# Tuning a nanobody against a Streptomyces SsgA family protein

The target is an SsgA family regulator of sporulation and cell division from Streptomyces buecherae. The site spans a face of beta strands, nearby loops and a helical stretch bearing acidic side chains.

Target sequence: MTTWTDRRTTFVFTPPSDDARAWAFELNALAAHLKREFPGAWTKPEEQLGPGHANGLSFEIRLPDGTWLRGLATQVRADSGAVSVMDATAREAAVLAVSLRDNFVPASNLIEFYSDLGVEIGRGPYPLPAQGSVEEIAAVLQEHLHTVDV

Starting nanobody, 125 residues: QVQLVETGGGLVQTGGSLRLSCKASGRTLYLTIMGWFRQAPGKERDFVAKIRIYSGYTTYADSVKGRFTISRDNASNMVYLLMNNLKPEDTAVYYCAAAYLPFGPGRSPEDYDYWGQGTQVTVSS

Structure prediction before any mutation:
């Protein structure tokens, strides 16, 4: 039974920890995906992020309920990276998670996730289910929040 | 694309107090964590304290727990470090740091994307 809350955090979606190149990740392909999936999406290339001088993509997408969600994708290493959403509920993050799983990554079992709350206590990453609706994925993310929100 | 500027350093006697401030400007809407590090001469940058922007979660180095308080003013993009009961071993250059992604617990310099130029704190006996 899922207990829904308005708890907000940063969620991060990554390739599997044992296969960092599984997405064959390219930031321009992500930008095209976001604009295709979320009409009116705004994206901007970022350069020289942090000590590793990573390239990135900042973005804003409009969710089906009319809510705007801000995110940042970074290229952590060649061909690998992560996509994060800031200030998101589990339901909001699940919309992007399912979009990435079904329409961006090469296969549906190639996403793991964590949250900044989980990072604080050494929890994660976890596999994102390869199947399931936005509502089912939101329930997975909400249960994660219940586990890590101390 | 994010600039961090520290202020509030100076000379203070043992047992005294200082408040450091860090102003973030530029593309700050995507920051998820801000923190303070310090570096004494000949030493590496050591973690002092950090705050997770959206959750409000704070963490302190053991050496400063109970004496230092990190806080954030949501309206002004300011992060503060209130330092009470200062000791000579607190003497260091203090750096503000910020990051976009939560790659780690935020206790290592490698976890941060942006750094200020530092402000000197000197605690005399």
């Amino acid at each position: 039974m899922t207990t829904w809350t308005d708890r907000r955090t940063t969620f991060v979606f990554t390739p599997p920890s044992d296969d960092a190149r599984a997405w064959a990740f390219e930031l321009n392909a992500l930008a095209a995906h976001l604009k295709r999936e979320f009409p009116g999406a705004w994206t901007k290339p970022e350069e020289q992020l942090g000590p590793g001088h990573a390239n990135g993509l900042s973005f804003e997408i409009r969710l089906p309920d009319g809510t705007w969600l801000r995110g940042l994708a970074t290229q952590v290493r060649a061909d690998s990276g992560a996509v994060s959403v800031m200030d998101a509920t589990a339901r909001e993050a699940a919309v992007l998670a399912v979009s990435l799983r079904d329409n961006f990554v090469p296969a549906s079992n190639l996403i793991e996730f964590y949250s900044d709350l989980g990072v604080e206590i050494g929890r994660g990453p976890y596999p994102l289910p390869a199947q399931g609706s936005v509502e089912e994925i939101a329930a997975v993310l909400q249960e994660h929040l219940h586990t890590v929100d101390v | 694309q994010v600039q961090l500027v520290e202020t509030g350093g100076g000379l203070v006697q043992t047992g005294g107090s200082l408040r450091l401030s860090c102003k973030a400007s530029g593309r700050t809407l995507y920051l998820t964590i801000m923190g303070w590090f310090r570096q004494a001469p000949g030493k590496e940058r050591d973690f002092v304290a950090k705050i997770r922007i959206y959750s409000g979660y704070t963490t302190y180095a053991d050496s400063v727990k109970g004496r230092f308080t990190i806080s954030r003013d949501n309206a002004s993009n300011m992060v503060y470090l209130l330092m009470n009961n200062l000791k000579p071993e607190d003497t260091a250059v203090y750096y503000c740091a910020a990051a976009y992604l939560p790659f780690g617990p935020g206790r290592s310099p490698e976890d941060y994307d942006y750094w200020g130029q530092g402000t000197q704190v000197t605690v005399s006996s």

Numbering runs sequentially along each chain, without an antibody scheme. Every structure and outcome here was computed by a predictive model, not measured. Each round made substitutions in or beside the binding loops (CDR1 to CDR3) of the running best, which changed only when a variant beat it.

## Round 1: L29->F/Y57->W/L101->Y/Y114->Q

Binder residues L29, Y57 and L101 rested against the target's R70, E120 and T74, respectively, while binder Y114 grazed target L49. After these substitutions, predicted affinity was lower.

The variant could not be placed reliably. Three enlarged side chains may have crowded the interface, but none can be singled out.

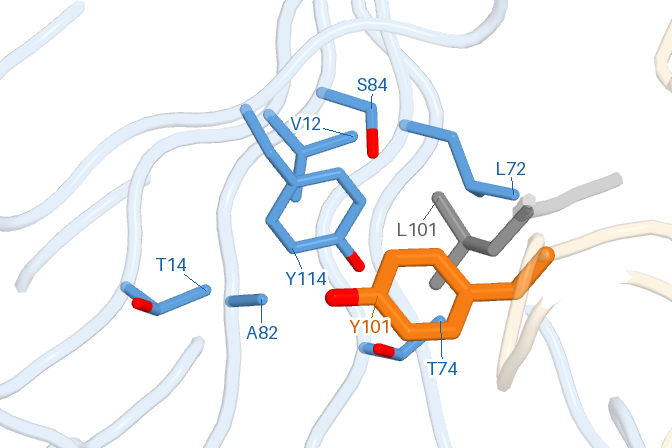
L101->Y near target L72, T74 and S84, with the old side chain gray, the new one orange and target residues blue. In every panel, a dashed line is a polar contact in that particular model; a bond that most other predictions lack is treated as absent in the text.

## Round 2: R52->M/Y57->T

In CDR2, R52 lay against target D116 and formed a salt bridge with target E120, which binder Y57 also touched. As a result of the pair, predicted affinity was lost.

No dependable structure emerged. Methionine cannot form a salt bridge, so losing the charge beside this acidic patch is a plausible cause.

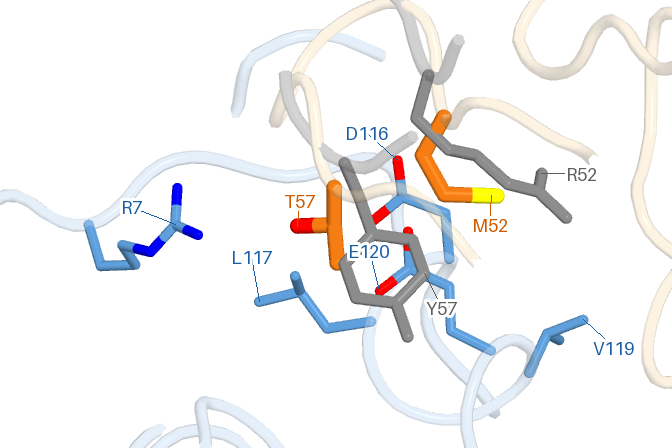
R52->M/Y57->T beside target D116, L117 and E120.

## Round 3: Y54->F/P105->R

The binder's Y54 sat on target M86 and D87, and its P105 brushed target V119 and E120. Against the running best, the predicted binding advantage went to the variant, and both substitutions were carried forward.

F54 kept the same partners, while R105 lightly touched the target from V119 to G122. Elsewhere, binder S55 gained contact with target T9, and binder F103 with target Y114. The hydroxyl at 54 seemed dispensable, and arginine may have suited the acidic surroundings, though their effects were not separated.

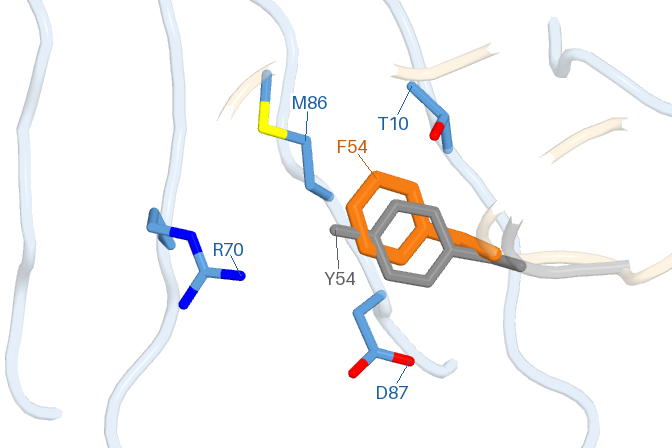
Y54->F beside target M86 and D87.

## Round 4: T32->I/T59->Q/F103->T/R105->Q

F103 in CDR3 leaned on target A82 and Y114. The other binder residues made glancing contacts: T32 with target T10 and M86, T59 and R105 around target E120. This variant lost a great deal of predicted affinity.

Its position was uncertain. Trading a large nonpolar ring for small, polar threonine may have been costly.

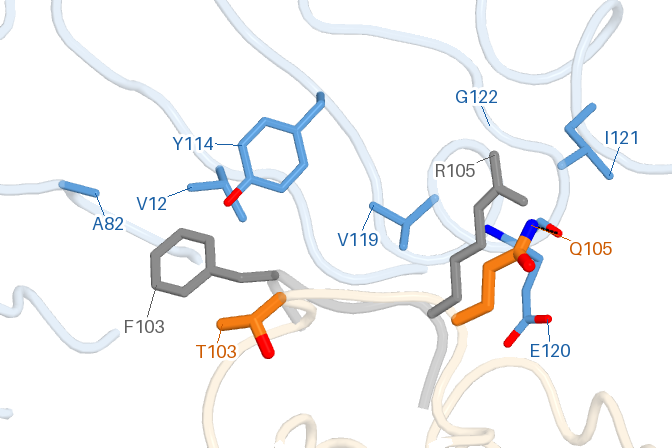
R105->Q/F103->T with target A82, Y114 and E120.

## Round 5: Y30->F/S55->M/Y57->P/F103->V

Binder Y30 covered target S58, R70, L72 and M86. In CDR2, S55 made a backbone hydrogen bond to target R7, and Y57 met target L117 and E120. Binder F103 lay on target A82 and Y114. Given these substitutions, the variant was expected to fall short of the running best in binding.

F30 retained a broad footprint, but M55 touched target R7 without the hydrogen bond. P57 and V103 only skimmed target L117 and Y114, respectively. Thinner contact at these three positions probably contributed.

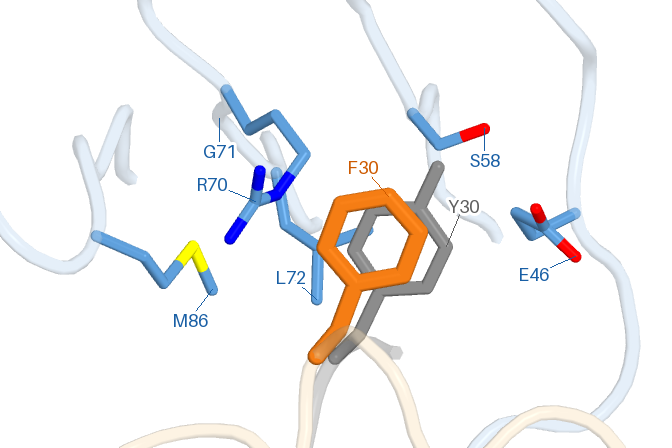
Y30->F among target S58, R70, L72 and M86.

## Round 6: P102->R/Y114->L

In CDR3, P102 pressed against target T10, and the binder's Y114 hydrogen-bonded to the backbone of target G50. With both replaced, binding was expected to decrease sharply relative to the running best.

There was no trustworthy model of the complex. Arginine may have fitted poorly in compact proline's place, and leucine lacks tyrosine's hydrogen-bonding hydroxyl.

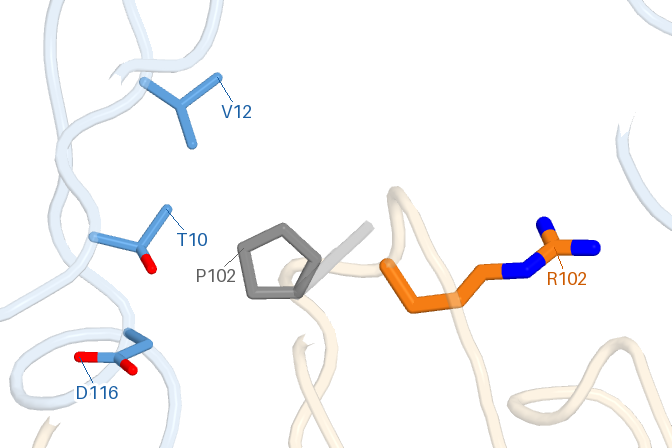
P102->R laid onto the earlier design's pose, near target T10, V12 and D116.

## Round 7: R52->K/S55->H

Binder R52 paired with target E120, while binder S55 sat among target R7, T9 and L117. After the substitutions, modelled affinity was much lower.

The new contacts were unresolved. Lysine preserves the charge, so arginine's reach and shape may matter, or histidine may have been too bulky at 55.

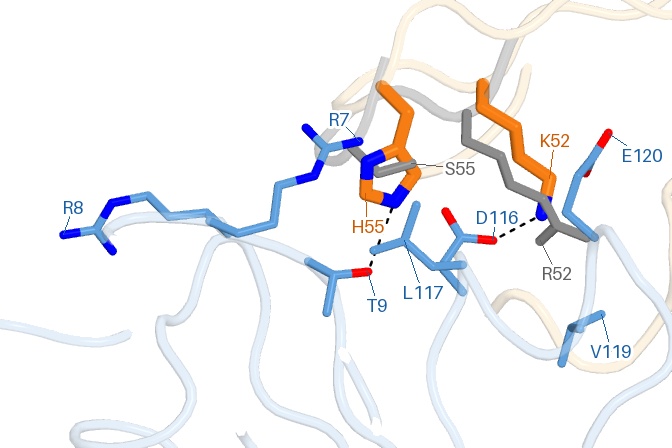
S55->H/R52->K with target R7, T9, D116 and E120.

## Round 8: R27->K/P102->F

R27 in CDR1 formed a salt bridge with target E46, close to the like-charged target K44. Binder P102 touched target T10. As a result of these changes, computed affinity was lost.

The binding arrangement was unclear. As in round 6, a large residue replaced proline, possibly disturbing CDR3's shape, although K27 could also have contributed.

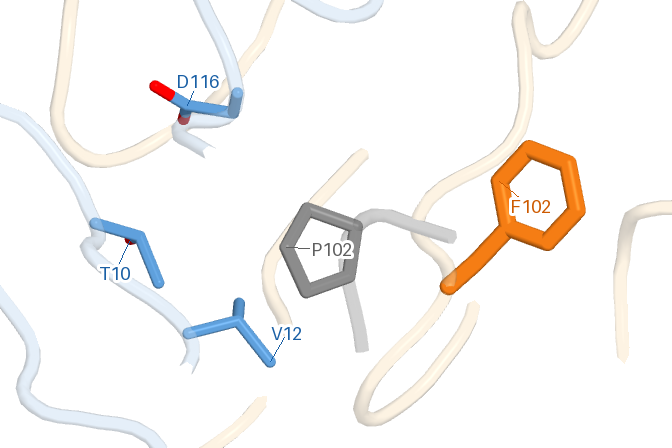
P102->F near target T10, V12 and D116.

## Round 9: Y112->L/Y114->F

The binder's Y112 just reached target P51, and its Y114 hydrogen-bonded to the backbone of target G50. In predicted binding, the running best held a large advantage.

No reliable placement was found. Phenylalanine keeps the ring but drops the hydroxyl, making that hydrogen bond a suspect, though Y112 may also have supported the loop.

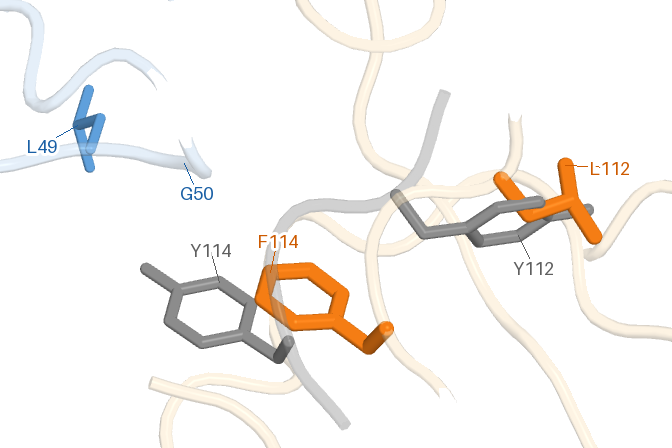
Y114->F/Y112->L with target L49 and G50.

## Round 10: L29->A/T32->N

Both CDR1 residues made only faint contact, L29 with target R70 and T32 with target T10 and M86. The variant gained predicted affinity and became the running best.

A29 settled against target R70 and N32 hydrogen-bonded to target T10, while binder F103 lost its packing with target Y114. The smaller residue may have allowed a closer approach, and the amide offered a polar partner for threonine; either could explain the gain.

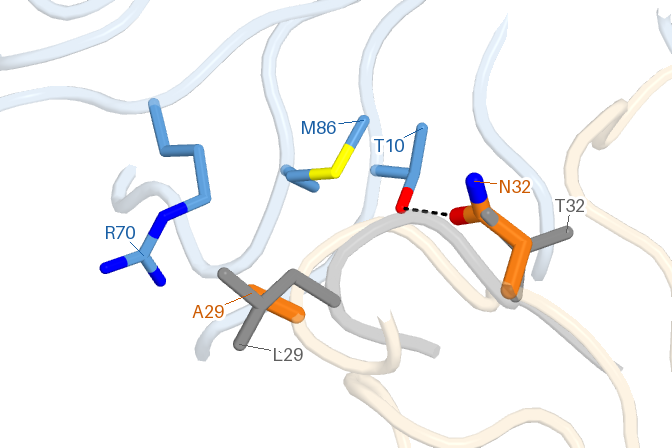
T32->N/L29->A with target T10, R70 and M86.

## Round 11: S55->A/D113->S

Binder S55 contacted target R7, T9 and L117, and binder D113 rested on target G50. Given this pair, the variant was expected to roughly equal the running best in binding, and it was not kept.

A55 lost target T9 but retained L117 and the backbone hydrogen bond to R7. S113 hydrogen-bonded to the backbone of target G50. Both positions appeared to tolerate these small residues, unless opposing effects cancelled.

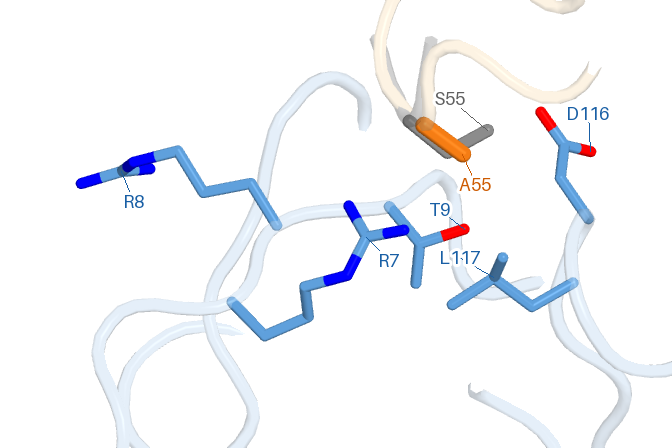
S55->A beside target R7, T9 and L117.

## Round 12: K50->M/F54->T

In CDR2, K50 formed a salt bridge with target E120, and F54 covered target M86 and D87. With these substitutions, binding was expected to decrease greatly.

The complex could not be modelled with confidence. Losing the charge pair, the aromatic contact or both likely mattered.

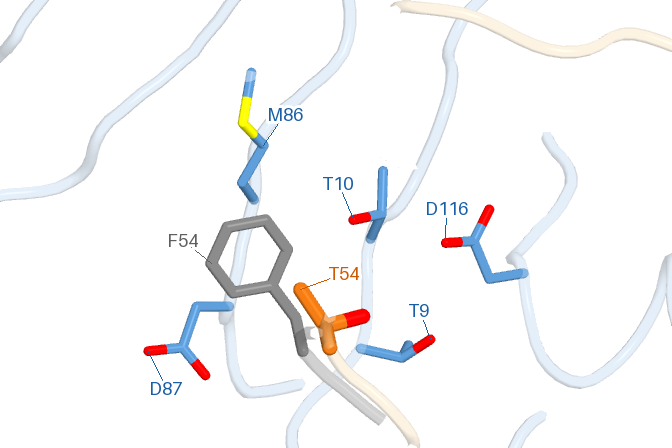
F54->T near target T10, M86 and D87.

## Round 13: Y30->D/F54->L

Both binder rings touched target M86, with Y30 also reaching target S58 and R70, and F54 target D87. After their replacement, predicted affinity was far lower.

No firm contacts could be assigned. Aspartate might seem a natural partner for target R70, but this surface may favor broad rings over short, charged groups.

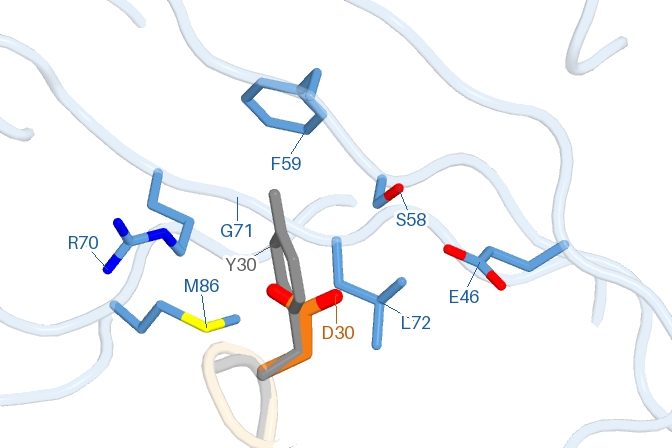
Y30->D laid onto the earlier design's pose, among target S58, R70 and M86.

## Round 14: R27->M/F54->Y/S55->N/Y112->K

Binder R27 paired with target E46 and hydrogen-bonded to target S58. In CDR2, F54 met target M86 and D87, and S55 target R7, T9 and L117. Binder Y112 had no consistent partner. As a result of the substitutions, much predicted affinity was lost.

The variant's placement was doubtful. Tyrosine at 54 had fitted in the starting design, so the missing salt bridge or a larger residue at 55 seem likelier causes.

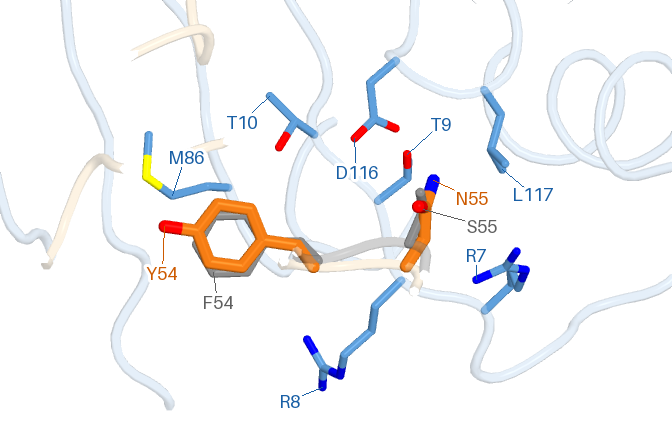
F54->Y/S55->N laid onto the earlier design's pose, near target R7, M86 and L117.

## Round 15: L101->I/F103->L/Y112->S/D113->G

Within CDR3, L101 touched target T74, F103 target V12 and A82, and D113 target G50, while Y112 lacked a stable contact. The predicted binding comparison strongly favored the running best.

Without a credible structure, the contacts cannot explain this. Together the substitutions may have reshaped the loop.

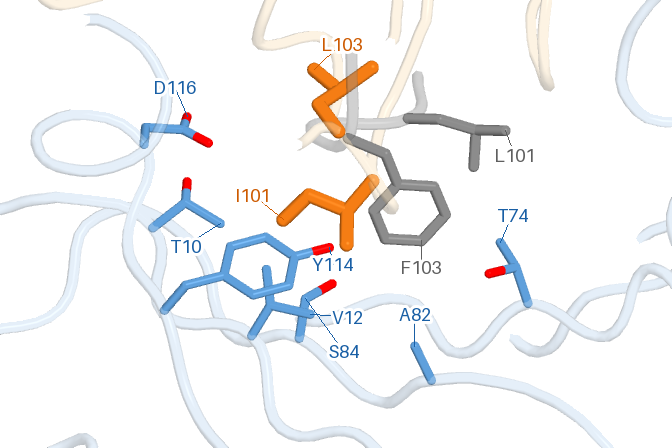
F103->L/L101->I with target V12, T74 and A82.

## Round 16: Y30->F/T58->I/F103->L/G104->T

Binder Y30 lay on target S58, R70 and M86, and binder F103 on target V12 and A82. The binder's G104 grazed target V119, and its T58 had no regular partner. This variant gained predicted affinity and was kept.

F30 added target G71 and L72 to its footprint, and L103 met target V12 and Y114. I58 still lacked a partner, and T104 remained marginal. Better nonpolar packing is a plausible reason. F30 and L103 had each appeared in a losing variant, a reminder that a group's outcome does not judge each member.

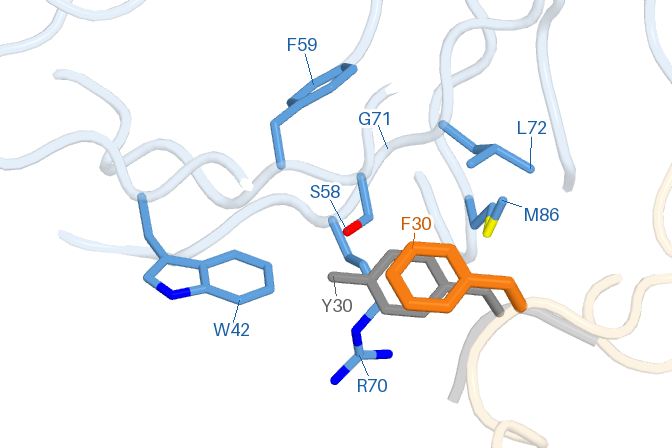
Y30->F among target R70, G71, L72 and M86.

## What this target wants from a binder

The round 16 design was the overall best, with far better predicted binding than the start and a confidently modelled interface. It carried L29->A/Y30->F/T32->N/Y54->F/T58->I/F103->L/G104->T/P105->R.

Final sequence: QVQLVETGGGLVQTGGSLRLSCKASGRTAFLNIMGWFRQAPGKERDFVAKIRIFSGYITYADSVKGRFTISRDNASNMVYLLMNNLKPEDTAVYYCAAAYLPLTRGRSPEDYDYWGQGTQVTVSS

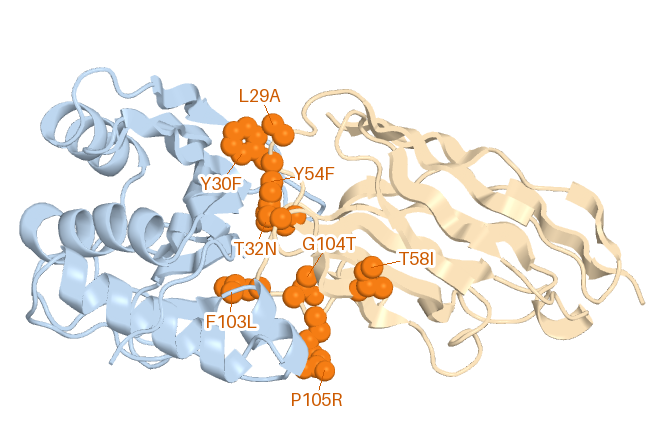
The final complex, with the target pale blue, the binder pale orange and side chains that differ from the start as orange spheres.

Substitutions always came in groups, so individual preferences are inferences. At the target's acidic helix, the predictions favor positive binder residues: K50 and R52 pairing with target E120, supported by binder Y57 and T59, and R105 hydrogen-bonding to the backbone of target V119.

On the strand face, they favor aromatic rings at binder positions 30 and 54 around target M86, small residues at 29 and 55, and a hydrogen-bonding side chain at 32 for target T10. Binder R27 supplies a charge partner for target E46. In CDR3, they favor leucine at 101, proline at 102, a sizeable nonpolar residue at 103 and tyrosine at 114.

The predictions argue against combinations that neutralize the binder's salt bridges, strip its rings at 30, 54 or 57, add bulk at 55 or 102, or shrink 103 to valine or threonine.